The binder covers a surface of strands and loops on a head-tail adaptor protein from Burkholderiaceae, where arginines lie among aromatic, aliphatic and acidic side chains.

Target sequence: MSAAPGKMRSRIVLRIRTDVPAVDMGVSASYSAQIKRWADVKPVGAIAYAASVQSDERVTHRMRMRLFDAVTTQYEIVWNGWVYRVRRAKHEHFKRITTLEVEEQRRDE

Starting binder, an 80-residue minibinder: LEAQIQRLIRQVIRVEDALFRAGEAGDGAAAARHARRFDQLLRRLSRLLIRLVPRLQREYRRWRAAGGPAAARRRRHHHQ

The binder's first helix runs along the target strand from Ile35 to Trp38. Its second crosses the target loop from Arg66 to Ala70 and continues toward target Pro21. All structures and effects on binding here are computed rather than measured, and may be mistaken. Each variant makes substitutions in the incumbent, the best binder so far, and is ranked against it.

## Variant 1

Ile5Phe + Phe38Pro + Leu52Met + Leu56Tyr ranks far lower than the starting design. In the incumbent, binder Phe38 rests against target Arg37 and Arg66, both leucines meet target Tyr31, and binder Ile5 has no lasting contact. The variant cannot be placed reliably on the target. Proline may disrupt the second helix, but its effect is not isolated.

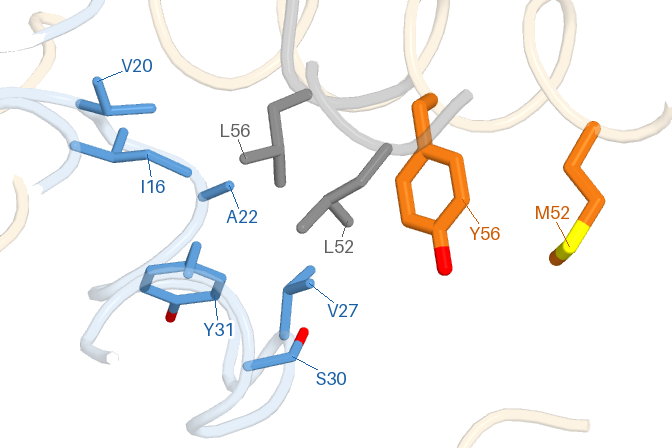
Leu56Tyr and Leu52Met laid onto the earlier pose near target Val27, Ser30 and Tyr31, with old side chains gray, new ones orange and target residues blue. Only one of the repeated predictions is pictured each time, with dashes for its possible hydrogen bonds; the text follows the consensus of the predictions, so the two can differ.

## Variant 2

Glu16Asp + Ile50Arg + Tyr60Glu ranks higher and becomes the incumbent. Binder Asp16 keeps the salt bridge to target Arg37 and the hydrogen bond to the backbone of target Trp38, though it no longer packs against that tryptophan. Binder position 50 gives up target Ala70 and only grazes target Asp69.

Binder position 60 leaves target Pro21 for Thr18 and hydrogen-bonds to the backbone of target Asp19, despite their like charges. Polar side chains may suit these two binder sites, but no single substitution can take the credit.

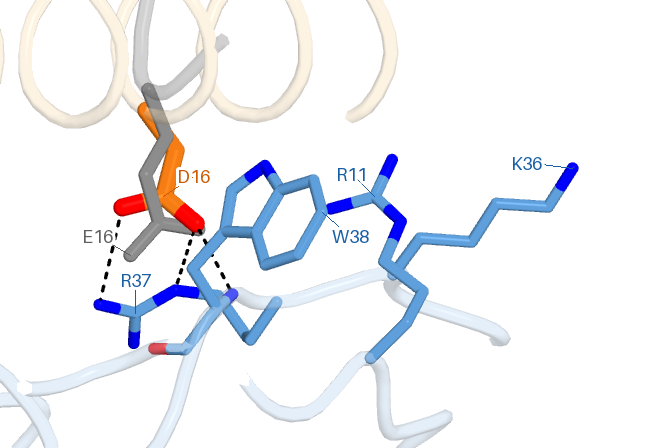
Glu16Asp beside target Arg11, Lys36, Arg37 and Trp38.

## Variant 3

Leu42Lys ranks lower. Like the leucine, the lysine lies against target Phe68, and it adds a salt bridge to target Asp69. The cost of drawing a charge out of water beside an aromatic ring probably outweighs the new pairing.

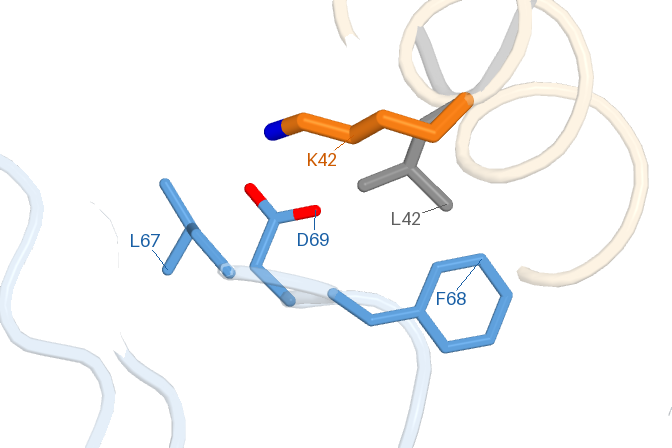
Leu42Lys with target Leu67, Phe68 and Asp69.

## Variant 4

With Asp16Glu + Gly23Gln + Glu60Ile + Ala66Ser, the design ranks far lower. Binder Glu16 adds a salt bridge to target Arg11, binder Gln23 reaches target Pro5, and binder Ser66 stays clear of the interface. However, binder Ile60 cannot keep the hydrogen bond to the backbone of target Asp19, and binder Trp63 loses target Asp19 and Val20. Loosening at this end may outweigh the gains.

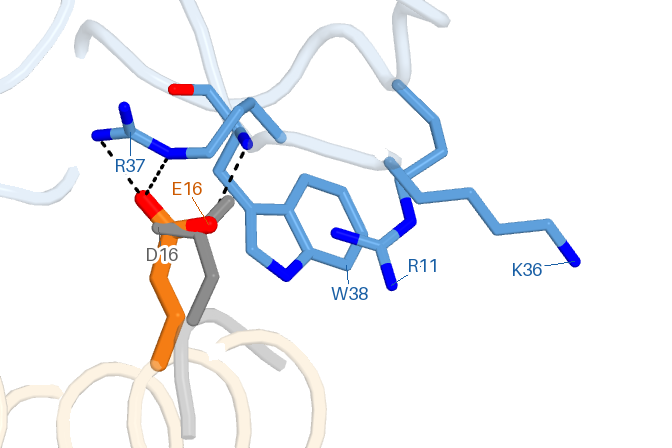
Asp16Glu among target Arg11, Arg37 and Trp38.

## Variant 5

Asp17Glu + Pro69Ser + Arg76His ranks about level, so the incumbent stays. Binder Glu17 retains the salt bridge to target Arg11 and trades a hydrogen bond to target Trp38 for packing. Binder positions 69 and 76 let go of target Val27 and Met25, which suggests that these outlying contacts are dispensable or offset elsewhere.

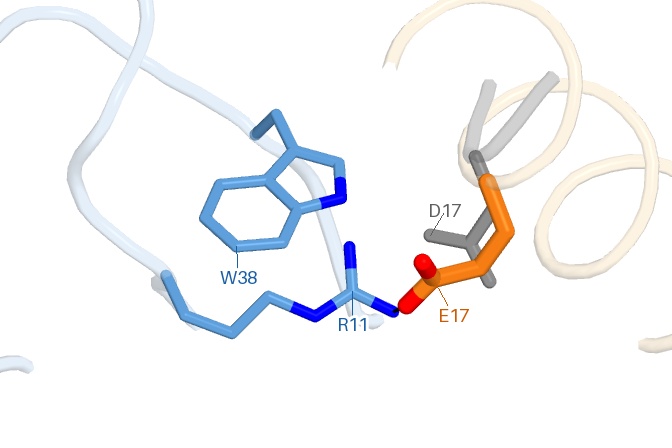
Asp17Glu next to target Arg11 and Trp38.

## Variant 6

Leu19His + Phe38Ile + Arg50Tyr + Leu56Tyr leaves the ranking essentially unchanged and is set aside. The pose shifts. Where the leucine made little contact, binder Tyr56 nestles among target Met25, Val27, Ser30 and Tyr31, and binder Tyr50 hydrogen-bonds to the backbone of target Asp69. Meanwhile, binder His19 loses target Pro5, and binder Ile38 only skims target Arg37 and Arg66. Gains and losses appear to cancel.

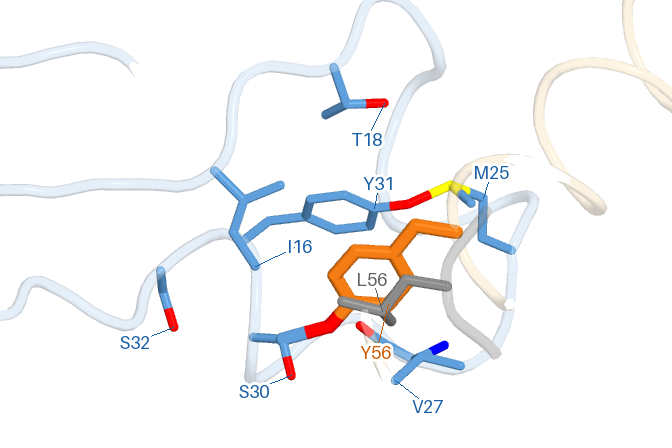
Leu56Tyr with target Met25, Val27, Ser30 and Tyr31.

## Variant 7

Asp17Leu alone ranks far lower. The aspartate forms a salt bridge with target Arg11 and a hydrogen bond with target Trp38. Leucine is similar in shape but can do neither, and merely brushes the tryptophan. The carboxylate is probably what matters here.

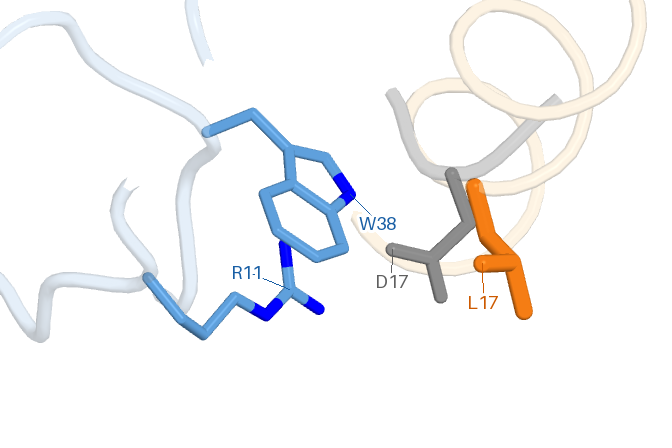
Asp17Leu beside target Arg11 and Trp38.

## Variant 8

The Ala35Trp variant ranks much lower. Alanine scarcely reaches target Arg66, whereas tryptophan presses against target Ser2, Arg66 and Arg96. At the same time, binder Asp39 loses its salt bridge to target Arg66. The bulky ring seems to gain contact by disturbing a more useful charge pair.

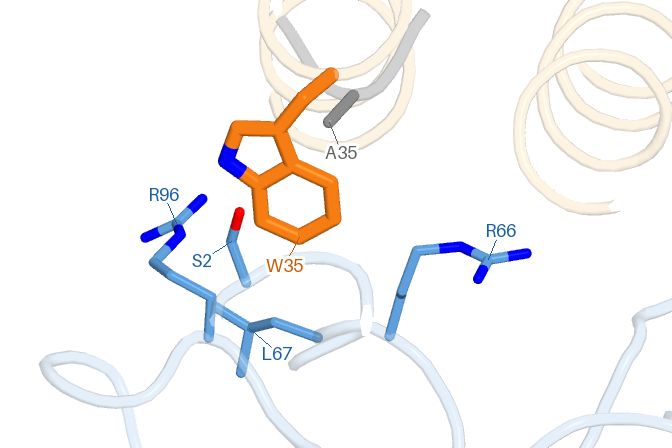
Ala35Trp among target Ser2, Arg66 and Arg96.

## Variant 9

Asp16Ser sends the design far lower in the ranking. The aspartate engages both target Arg37 and the backbone of target Trp38, and with serine no dependable pose emerges. Since aspartate and glutamate both support docking here, the missing negative charge is a likely cause, perhaps along with serine's shorter reach.

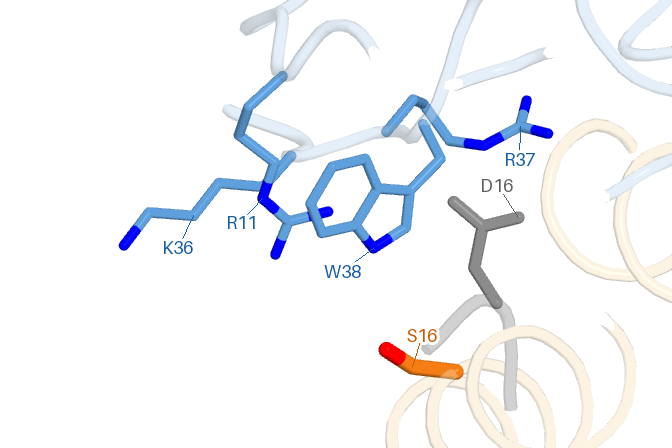
Asp16Ser laid onto the earlier pose, near target Arg11, Arg37 and Trp38.

## Variant 10

Phe20Arg ranks far lower than the incumbent. The phenylalanine sits against target Arg9 and Trp38, while the variant's placement is uncertain. Arginine plausibly does double harm, removing an aromatic surface and bringing positive charge to an already basic patch.

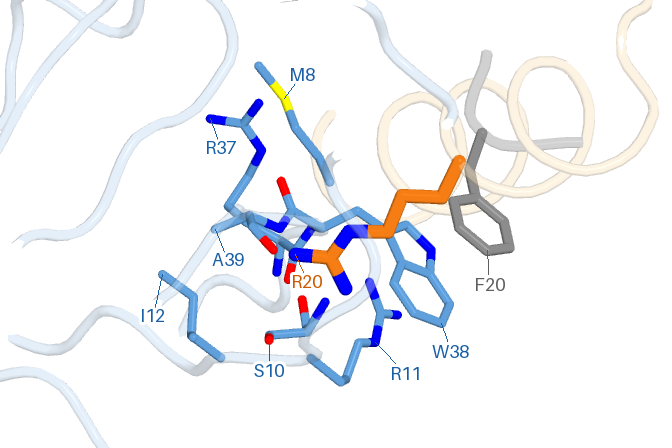
Phe20Arg overlaid on the earlier pose, with target Met8, Arg11, Arg37 and Trp38.

## Variant 11

Phe38Leu ranks higher and is carried forward. The leucine keeps the packing against target Arg66 but gives up target Arg37, and binder Leu49 regains target Phe68. A smaller side chain may let the second helix settle better against the target loop. Isoleucine, tried only in combination, made less contact here, so shape may count too.

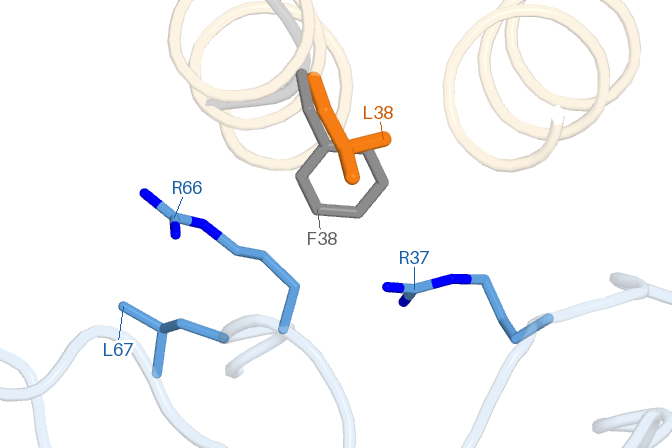
Phe38Leu beside target Arg37, Arg66 and Leu67.

## Variant 12

Together, Leu38His + Leu45Ala + Ser46Gln + Glu60Pro rank far lower. The replaced leucines pack against target Arg66 and Phe68, the serine hydrogen-bonds to target Asp69, and the glutamate to the backbone of target Asp19. The variant has no trustworthy pose. Lost hydrophobic packing, crowding and a proline within a helix are all possible causes that cannot be separated.

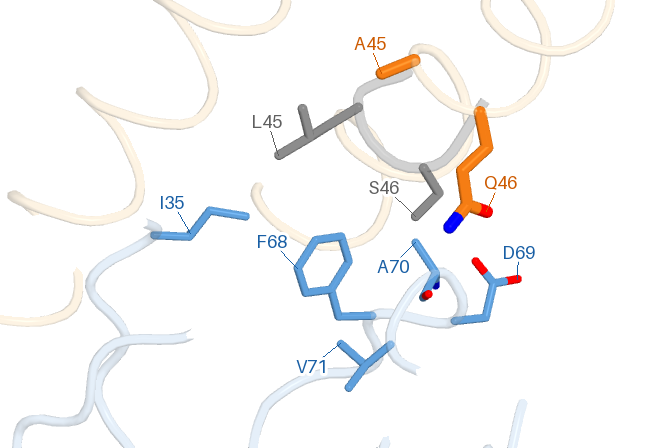
Ser46Gln and Leu45Ala laid onto the earlier pose, near target Phe68, Asp69 and Ala70.

## Variant 13

Arg10Pro + Ala18Leu + Gly23Asn ranks roughly even and is not kept. None of the new side chains holds a target contact, and of the old residues only the glycine grazes the target, at Pro5. The salt bridge to target Arg11 passes from binder Asp17 to Asp16. The contacts do not explain why a helical proline is tolerated here.

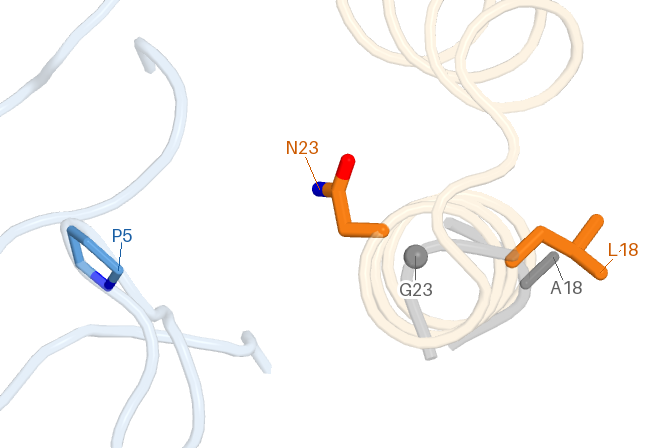
Gly23Asn and Ala18Leu, shown with target Pro5.

## Variant 14

On its own, Gly23Asn makes no appreciable difference to the ranking, and the incumbent remains. Glycine and asparagine both just brush target Pro5, consistent with a rim position that contributes little.

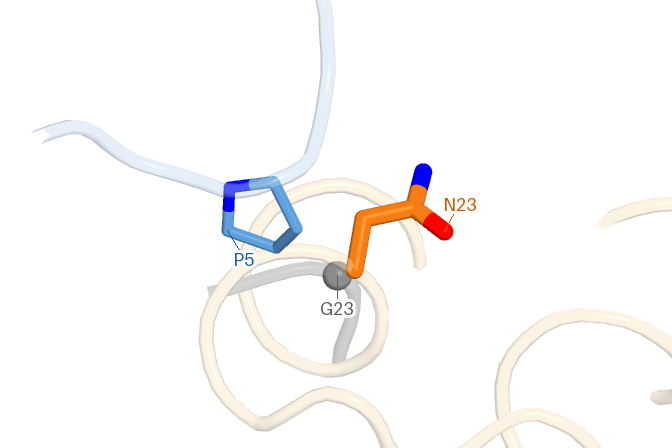
Gly23Asn near target Pro5.

## Variant 15

Ala18Leu + Arg47Lys + Pro54Arg + Trp63Leu ranks higher, and all four substitutions are kept. The first three positions have no persistent target contact before or after. Binder Leu63 retains target Pro21 but sheds the tryptophan's contacts with target Asp19, Val20 and Val27, and binder Arg64 loses a salt bridge to target Asp19.

These contacts do not account for the gain. Removing the proline may steady the second helix, although no variant tests that alone.

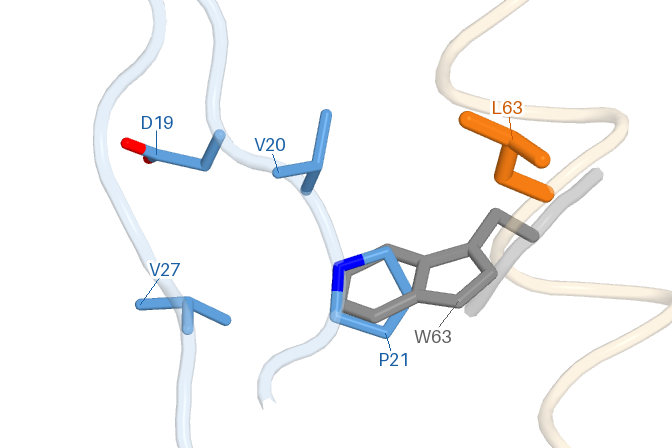
Trp63Leu with target Asp19, Val20, Pro21 and Val27.

## Variant 16

Gln6Arg ranks on a par with the incumbent and is not adopted. Neither side chain engages the target steadily. Binder Asp16 picks up a salt bridge to target Arg11, with no evident benefit.

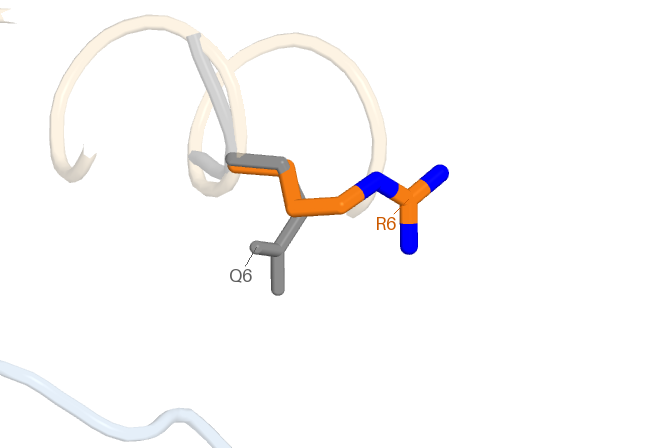
Gln6Arg, with no target residue near enough to draw.

## Variant 17

The ranking holds about steady with Leu63Val, so the leucine stays. Both side chains rest on target Pro21, suggesting that a modest aliphatic group is enough for this contact.

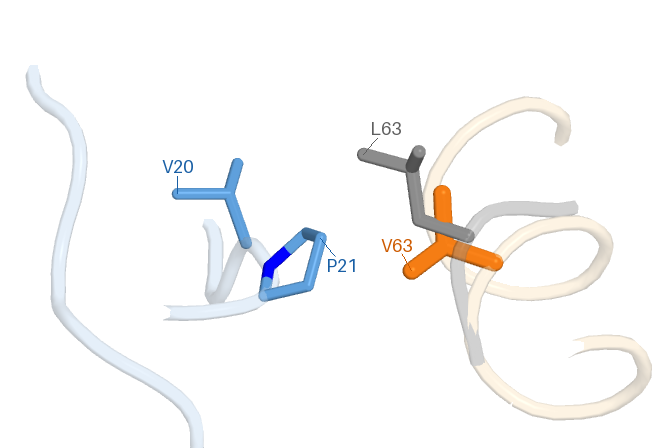
Leu63Val beside target Val20 and Pro21.

## Variant 18

Asp17Glu, this time alone, ranks about the same and is not carried forward. Either acid hydrogen-bonds to target Trp38. Nearby, binder Asp16 gains a salt bridge to target Arg11, while binder Phe20 loses target Arg9. Set beside the leucine result, this suggests that the site is sensitive to chemistry but tolerant of length.

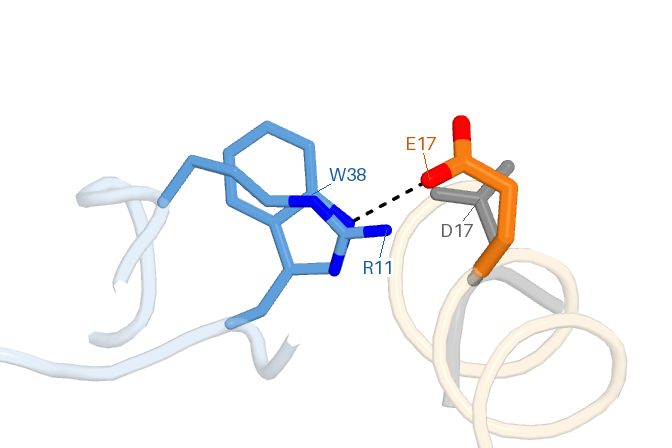
Asp17Glu with target Arg11 and Trp38.

## The final design and what the target favors

The best design overall is variant 15, which ranks far higher than the start. It carries Glu16Asp + Ala18Leu + Phe38Leu + Arg47Lys + Ile50Arg + Pro54Arg + Tyr60Glu + Trp63Leu, and its interface is predicted with confidence.

Final sequence: LEAQIQRLIRQVIRVDDLLFRAGEAGDGAAAARHARRLDQLLRRLSKLLRRLVRRLQREERRLRAAGGPAAARRRRHHHQ

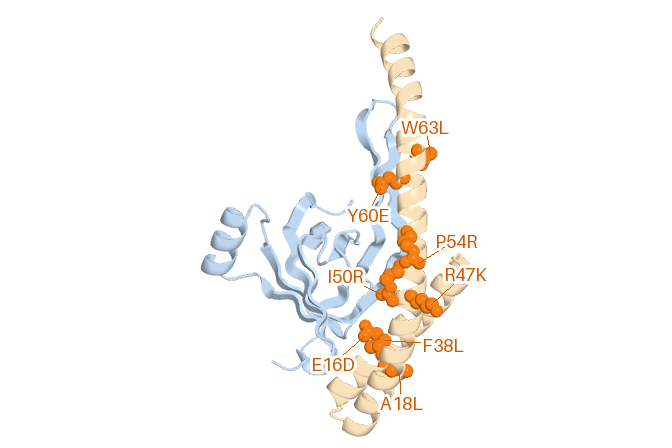
The whole final complex, with the target pale blue, the binder pale orange and side chains that differ from the start as orange spheres.

On the binder's first helix, the predictions favor acids at positions 16 and 17, facing the target patch of Arg11, Arg37 and Trp38. Either aspartate or glutamate serves at 17. They also favor keeping binder Phe20 against target Arg9 and Trp38. Binder Ile9 and Ile13 extend the packing along the strand, though neither is varied.

On the second helix, the predictions favor leucine over phenylalanine at 38, against target Arg66, and leucine over lysine at 42, which joins binder Leu45 and Leu49 around target Phe68. Polar contacts border this patch, though none is tested alone: binder Asp39 pairs with target Arg66 and Arg96, and binder Ser46 and Arg50 both engage target Asp69. Farther along, binder Glu60 hydrogen-bonds to the target backbone, and leucine or valine at 63 suffices against target Pro21.

The predictions argue against removing either acid at binder positions 16 and 17, placing positive charge at 20 or 42, or adding great bulk at 35. Proline in the second helix is also suspect, although it is only ever changed alongside other substitutions. Extra contacts alone do not assure better predicted binding, especially when they cost an existing salt bridge or hydrogen bond.